# Side-chain swaps in a minibinder against an OmpR/PhoB-type domain protein

The target was an OmpR/PhoB-type domain-containing protein from Yersiniaceae.

Target sequence: MDVTSQFKYVAARITKAGESGLLLFGYIINDEYQVDIKSSSVIKLYNTIEYPHQGEERFTNYLRLRETMLRLLTYLLAHASCGYVSNQELLVQVWENHNLSSSTTRLTQVISELKARLSKIGIADDFIKSSRGKGYTLRGASVTPLYIKKI

Starting binder sequence: ERRLLVTRPGDRAVAQLFQYDEDGRVRIARLVADNPDSDDPEPVFEAIDPDGEVATFARIRPGEAAPRVDLADPEEVLAALLAAYDAYFGGR

Predicted starting complex, target first:
């Protein structure tokens, strides 16, 4: 495959997944974090820790998520930036439509675990906000979807 | 499979070359610049080599006389990232 055919500039929001010829590649969160769907990972875009002069250091600026957790995160990024996504919608879209059993207890547990993992790379505890009866929102965060041209 | 991504979050520029293996694991070479109009710092080249839930981050030094990369020129950025990728990963 020609490497240059995969080249893509991302300067602004691309309006929607599923538009002809575009494949959702990931997201940028608050201009600081990048979600890469293909590798199921979250990567800090800027490293503020000085490297040792001799080359290498292991950091927690990289995070890999299991499939259900990635699906939950990407659904919230896609649908919860301006308002709430209800518990029922998350149960259907993240579990039941993927042939998994679901419960509100399981959703709460996975949300709590996701928040803890994102906190390890520096995403604030209040990035995912909850309200009883309304569900979850990312209101206040900047979320930019990233698309690559589908061949 | 390789992908090149160039972004300008905030006042920074980040260019990344992704190399995926057949299992979806990734190795990354990236070029990070805090301010492309700055008088002082050269861009930093980094390698990211994930291992489970952590990653090795390394500053890549492509050479003493490495020229300044024009971040507005995608072909120049790609050439620099390929060279940096090969320098770090080429025997690993």
């Amino acid at each position: 495959m020609d490497v240059t055919s995969q080249f893509k500039y991302v300067a602004a929001r691309i309006t929607k997944a599923g538009e002809s010829g575009l494949l959702l590649f990931g997201y940028i969160i608050n201009d600081e974090y990048q979600v890469d769907i293909k590798s199921s990972s979250v990567i800090k875009l800027y490293n503020t820790i000085e490297y040792p002069h001799q080359g290498e250091e292991r950091f927690t600026n990289y995070l890999r998520l299991r499939e259900t957790m990635l699906r939950l995160l990407t659904y919230l990024l896609a649908h919860a930036s301006c308002g709430y996504v209800s518990n029922q919608e998350l149960l259907v879209q993240v579990w039941e439509n993927h042939n998994l059993s679901s419960s509100t207890t399981r959703l709460t547990q996975v949300i709590s675990e996701l928040k803890a993992r994102l906190s390890k790379i520096g995403i604030a505890d209040d990035f995912i906000k909850s309200s009883r009866g309304k569900g979850y929102t990312l209101r206040g965060a900047s979320v930019t979807p990233l698309y690559i041209k589908k061949i | 499979e390789r992908r090149l991504l160039v972004t300008r979050p905030g006042d920074r520029a980040v260019a990344q070359l992704f190399q995926y293996d057949e299992d979806g694991r990734v190795r990354i070479a990236r070029l990070v610049a805090d301010n492309p109009d700055s008088d002082d710092p050269e861009p930093v080249f980094e390698a990211i080599d994930p291992d489970g839930e952590v990653a090795t981050f390394a500053r890549i030094r492509p050479g003493e006389a490495a020229p300044r990369v024009d971040l507005a020129d995608p072909e120049e950025v790609l050439a620099a990232l390929l060279a940096a990728y090969d320098a770090y990963f080429g025997g690993r």

All structures and binding effects were computed rather than measured, and may be mistaken.

## Candidate 1

With F18M and F57L, the binder ranked better than the starting design and became the incumbent. M18 still lay against target F25 but no longer touched target D36. L57 kept the backbone hydrogen bond to target E57 and the packing on target F59, giving up target N61. Neither nonpolar contact seemed to need an aromatic ring, although the swaps' separate contributions were unresolved.

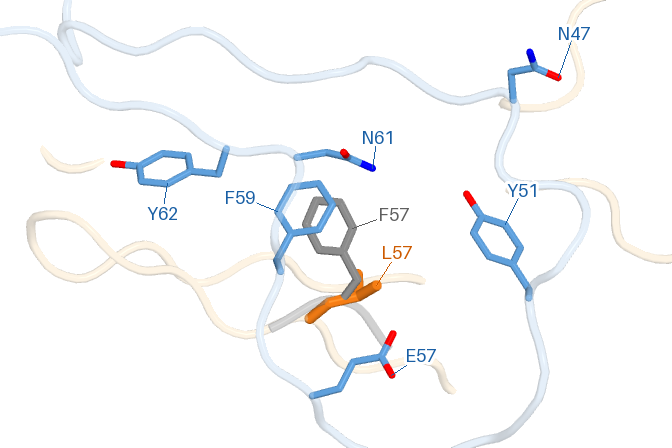
F57L near target E57, F59 and N61, with the old side chain gray, the new one orange and target residues blue. The close-ups each come from a single predicted structure, whose polar contacts are dashed; the text follows the consensus of the predictions, so the two can differ.

## Candidate 2

R3E with E53Q sent computed binding sharply down, and the pair was dropped. No reliable complex emerged. In the incumbent, R3 sat near the like charge of target K38 but also packed against target F25 and I148, while E53 formed a salt bridge with target R117. Losing those interactions may have outweighed any relief of repulsion.

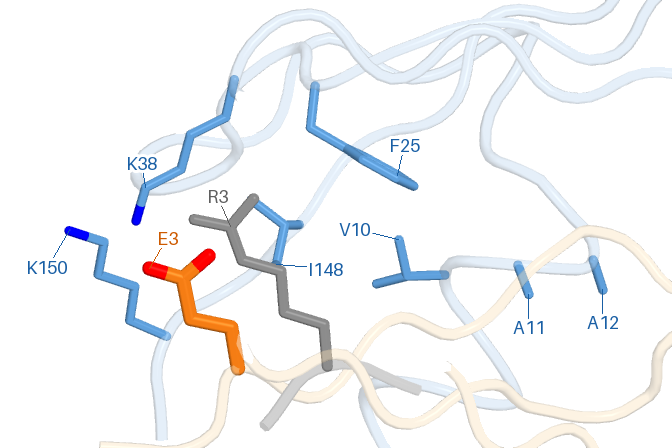
R3E beside target F25, K38 and I148.

## Candidate 3

The calculation strongly disfavored E1Q with I48V and could not place the binder with confidence. The incumbent's E1 only grazed target T15 and K38, whereas its I48 rested on target F59. A shorter valine might have weakened that packing, but the lost charge could also have mattered.

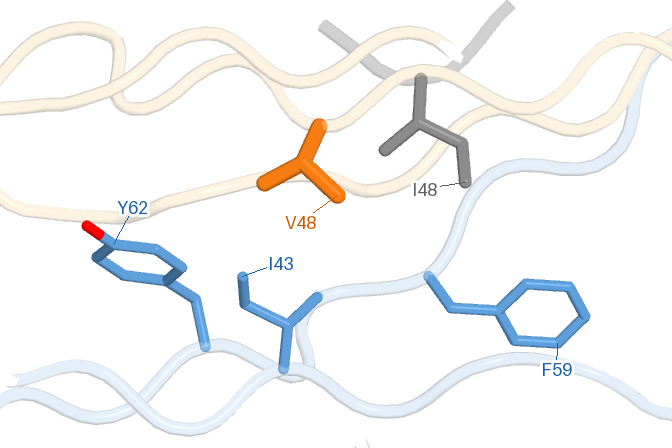
I48V with target I43, F59 and Y62.

## Candidate 4

Q16I, L57A and R61A together ranked far worse, leaving the binding mode uncertain. Isoleucine could not reproduce the hydrogen bond from binder Q16 to target Q34, and alanine offered target F59 less surface than leucine. These were likelier costs than the loss of binder R61, which hardly reached the target.

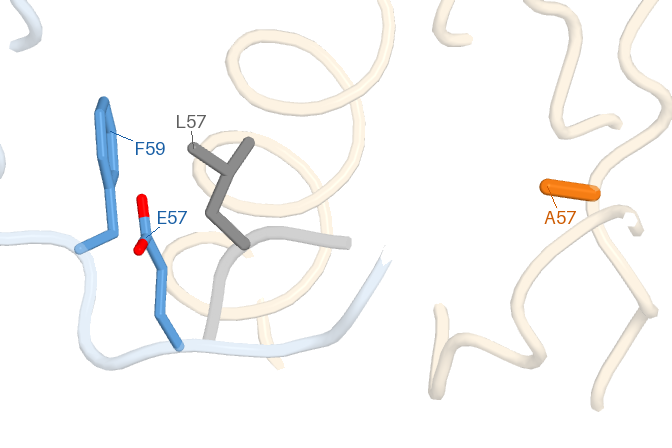
L57A, laid onto the incumbent's pose, beside target E57 and F59.

## Candidate 5

Predicted affinity increased with R3Y, T7V, E42R and L82R, and all four swaps were carried forward. Y3 retained arginine's contacts with target F25 and I148 and added packing on target A12, R13 and K38. A neutral ring plausibly suited this mix of nonpolar and basic groups better than a positive charge.

V7 packed against target Y9 and L45, whereas threonine had made only glancing contacts. Binder R42 had no stable partner, and binder R82 merely brushed target I14. The contacts thus pointed to Y3 and V7, without isolating either.

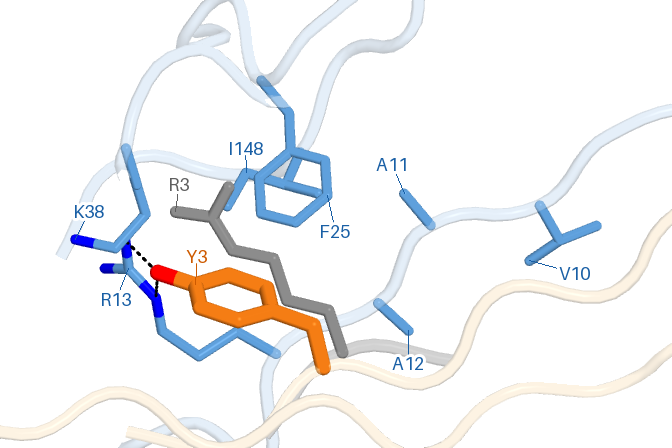
R3Y among target A12, R13, F25, K38 and I148.

## Candidate 6

R30W, V44L, E53A and L57E were expected to reduce affinity greatly, so the incumbent stayed. The binder shifted on the target. W30 packed on target I43 and L45 but lacked arginine's hydrogen bonds to the backbone of target K44 and L45. Glutamate at binder position 57 lost both the backbone bond to target E57 and the contact with target F59. The other two swaps removed only marginal contacts.

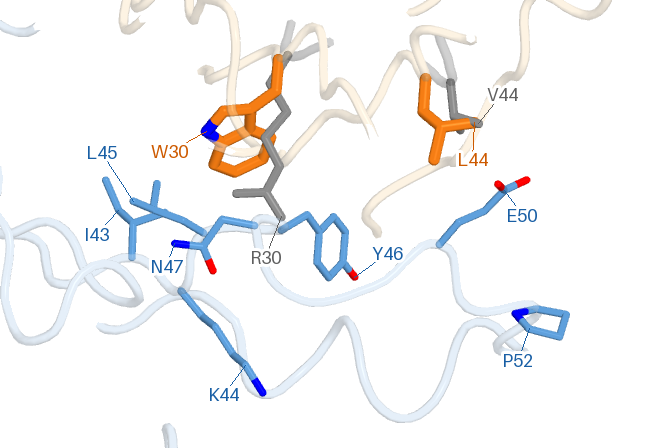
R30W and V44L with target I43, K44, L45 and P52.

## Candidate 7

Computed binding went down with R2E and T56K. Binder R2 had packed on target I14 and bonded to its backbone; in the shifted complex, E2 only skimmed target Y9. K56 lay on target F59, rather than pairing with threonine's former neighbour, target E56. A nearby opposite charge therefore did not guarantee a salt bridge.

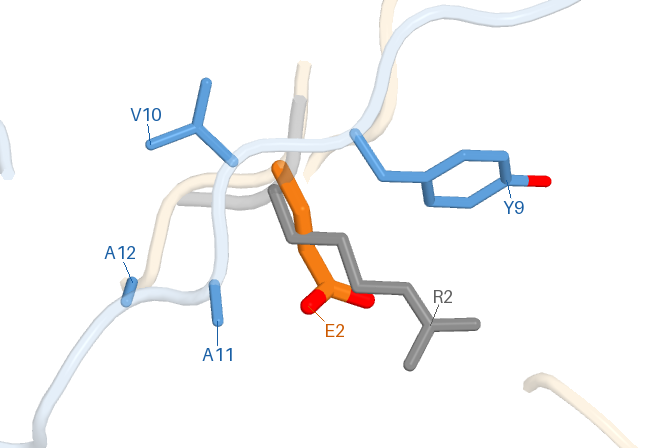
R2E near target Y9, V10 and A12, with the old binder laid onto the new pose.

## Candidate 8

The combination of R12E, A55G, R59N and R61V ranked far worse. G55 lost alanine's backbone bond to target F59 and its packing on target F59 and Y62, perhaps because glycine loosened the strand. N59 kept a backbone bond to target G55 but lost the salt bridge to target E57. Binder E12 still touched target Y46, and V61 gave up only slight contacts.

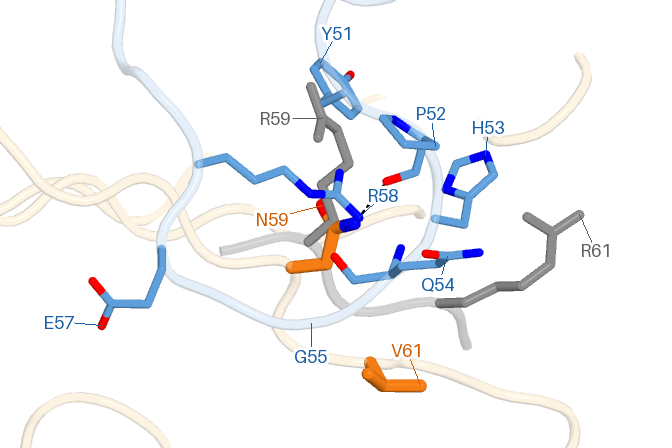
R59N and R61V near target P52, G55 and E57.

## Candidate 9

Y3R, M18F, L57F and R82L, all reversions to the starting sequence, decreased predicted affinity steeply. No dependable pose was found. The swaps removed the tyrosine lying across target F25, K38 and I148 and restored both phenylalanines. The result agreed with candidates 1 and 5 but did not show which reversion cost most.

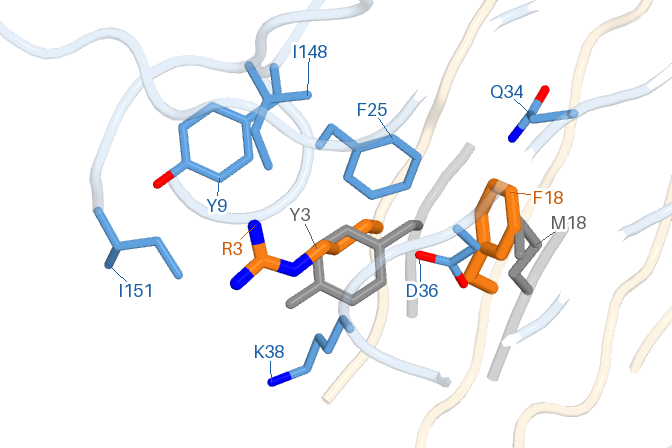
Y3R and M18F beside target F25, D36, K38 and I148.

## Candidate 10

R2I, Y3V, Y20R and G24W were heavily disfavored by the calculation, which yielded no trustworthy complex. In the incumbent, Y3 and Y20 both covered target F25 and K38, and Y20 hydrogen-bonded to target D36. Removing both rings probably undermined this patch, though tryptophan in place of a glycine near target S39 might also have crowded it.

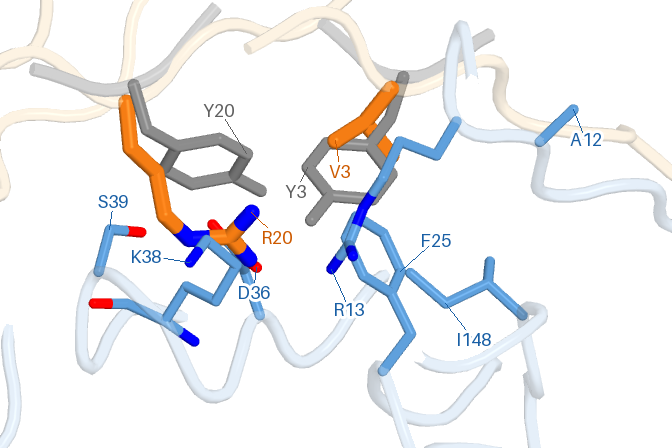
Y3V and Y20R, laid onto the incumbent's pose, with target F25, D36 and K38.

## Candidate 11

R8D with V54T ranked worse and was set aside. D8 lost arginine's faint contact with target K8, while T54 packed on target R58 more firmly than valine had. Elsewhere, the backbone of binder G52 lost its hydrogen bond to target Y62, and binder M18 left target Q34. Contacts at the swapped positions did not explain the decline.

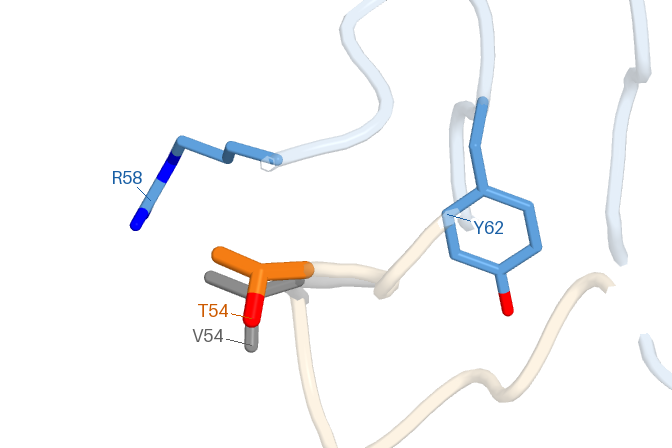
V54T beside target R58 and Y62.

## Candidate 12

Predicted affinity fell markedly with L57F and G63D. F57 preserved the backbone bond to target E57 and the contact with target F59, but no longer packed on the former. Binder position 63 stayed off the interface. The salt bridge from binder R59 to target E57 disappeared, as did the bond from binder G52 to target Y62. The larger ring may have disturbed its neighbours, or the loop may have needed glycine.

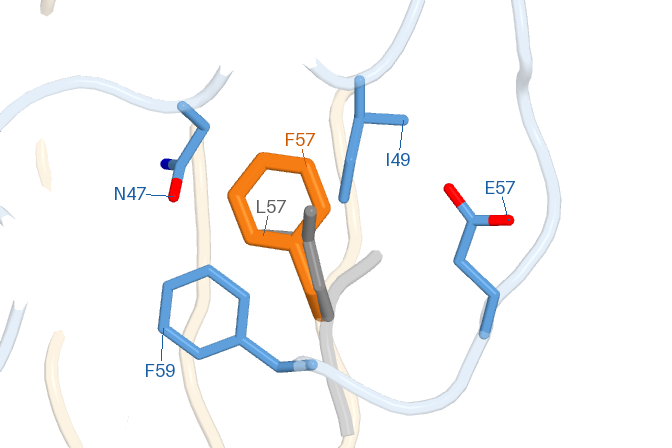
L57F with target N47, I49, E57 and F59.

## Candidate 13

E1Q, R12M, V14S and R59I lowered computed binding greatly, and the binder's position was left unresolved. The swaps removed the charges behind salt bridges from binder E1 to target K38 and from binder R59 to target E57. They also replaced R12 and V14, both of which had rested on target Y46. Any of these changes could have contributed.

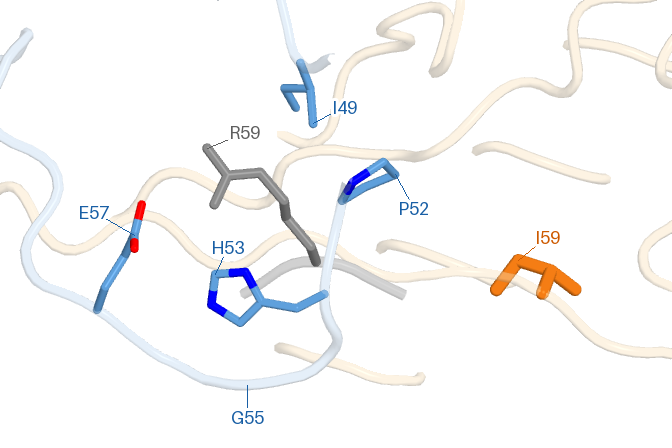
R59I, laid onto the incumbent's pose, near target P52, G55 and E57.

## Candidate 14

A binder carrying L5M, M18S, A55W and T56W ranked far worse and could not be docked reliably. In the incumbent, the small A55 sat against target F59 and Y62, with T56 against target E56. Adjacent tryptophans were plausibly too bulky for this paired strand, and serine offered target F25 less nonpolar surface than methionine.

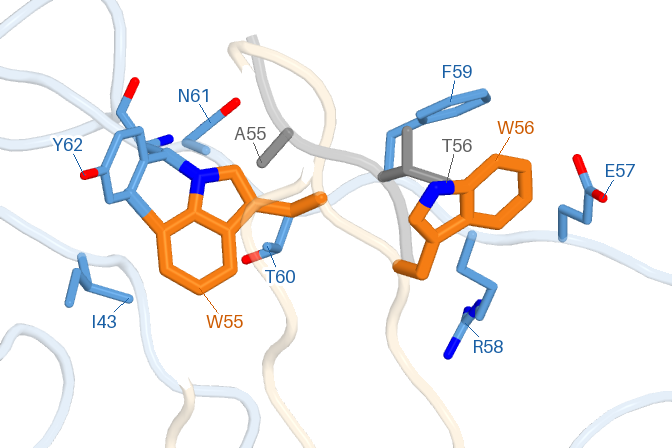
A55W and T56W beside target E57, R58, F59 and Y62.

## Candidate 15

A large reduction in affinity was expected from V44A, A55L, Y88E and R92F. No credible bound arrangement emerged. Binder Y88 and R92 had held target E56 through a hydrogen bond and a salt bridge; the swaps removed both partners and introduced a like charge. Enlarging binder A55 again accompanied a loss, consistent with limited room there.

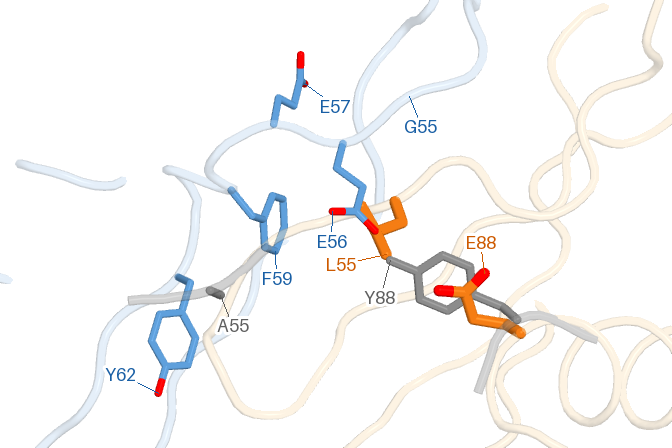
A55L and Y88E, laid onto the incumbent's pose, with target E56, F59 and Y62.

## Candidate 16

The calculation favored R2L, L5M and V54T, and this candidate replaced candidate 5 as the incumbent. The backbone bond at binder position 2 moved from target I14 to target K8. M5 kept target Q34 and exchanged target L146 for V10, while T54 barely met target R58 and Y62. A new alignment of the binder's first strand may have supplied the gain. L5M and V54T had each appeared in a losing combination, so neither was shown to help alone.

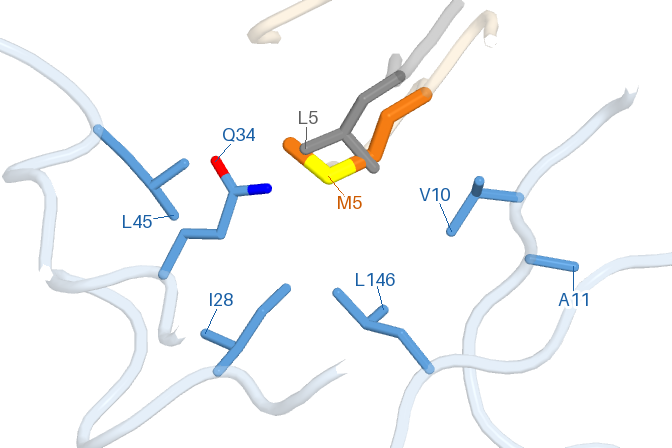
L5M among target V10, Q34 and L146.

## Candidate 17

With L2R and V32I, computed binding dropped far below the incumbent's. R2 lost the backbone bond to target K8 and only brushed target Y9. I32 packed on target Y46 as valine had, but binder G52 lost its bond to target Y62. Disrupted strand pairing seemed the likelier cause, although V32I was not excluded.

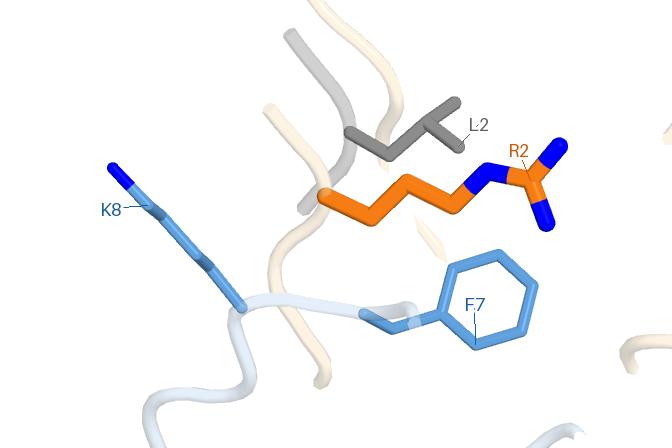
L2R beside target F7 and K8.

## Candidate 18

M18R and L57F decreased predicted affinity, and the incumbent was retained. R18 traded packing on target F25 for a salt bridge with target D36. F57 kept leucine's contacts and added target I43 and Y51. These additions did not improve the ranking, possibly because nonpolar cover of target F25 mattered more.

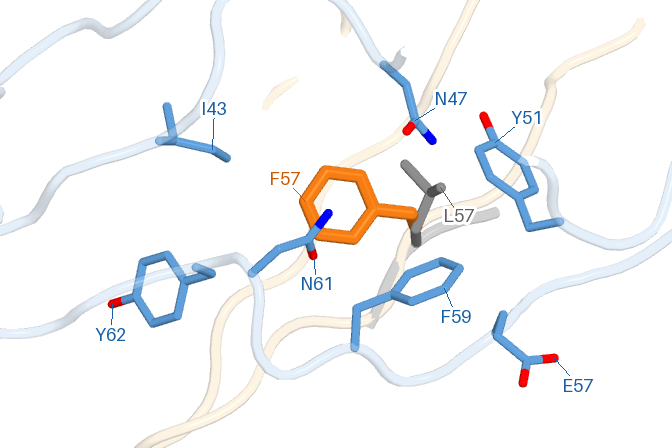
L57F with target I43, Y51, E57 and F59.

## Final design and the target's preferences

Candidate 16 was the best design overall and ranked far better than the start. It carried R2L, R3Y, L5M, T7V, F18M, E42R, V54T, F57L and L82R, and its interface was predicted with confidence.

Final binder sequence: ELYLMVVRPGDRAVAQLMQYDEDGRVRIARLVADNPDSDDPRPVFEAIDPDGETATLARIRPGEAAPRVDLADPEEVLAALRAAYDAYFGGR

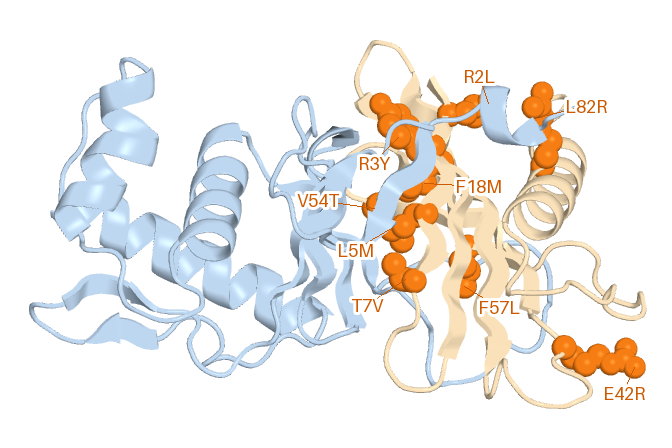
The final complex, with the target pale blue, the binder pale orange and side chains that differ from the start as orange spheres.

The predictions favored a binder that paired with the target backbone in two places: binder L2 and L4 with target K8 and V10, and binder A55 and L57 with target F59 and E57. Because swaps always came in groups, the side-chain preferences were inferred. Around target F25, the favored binder had tyrosines at 3 and 20 and methionine at 18. It also had aliphatic residues at 2, 5 and 7, a small alanine at 55, and isoleucine at 48 and leucine at 57 against target F59.

Polar contacts accompanied this packing: binder E1 with target K8 and K38, binder Q16 with target Q34, binder R30 with the backbone of target K44 and L45, and binder Y88 and R92 with target E56. The predictions disfavored combinations that removed these partners, put charges at binder positions 3, 18, 20 or 57, restored phenylalanine at 57, or placed glycine or a bulky residue at 55.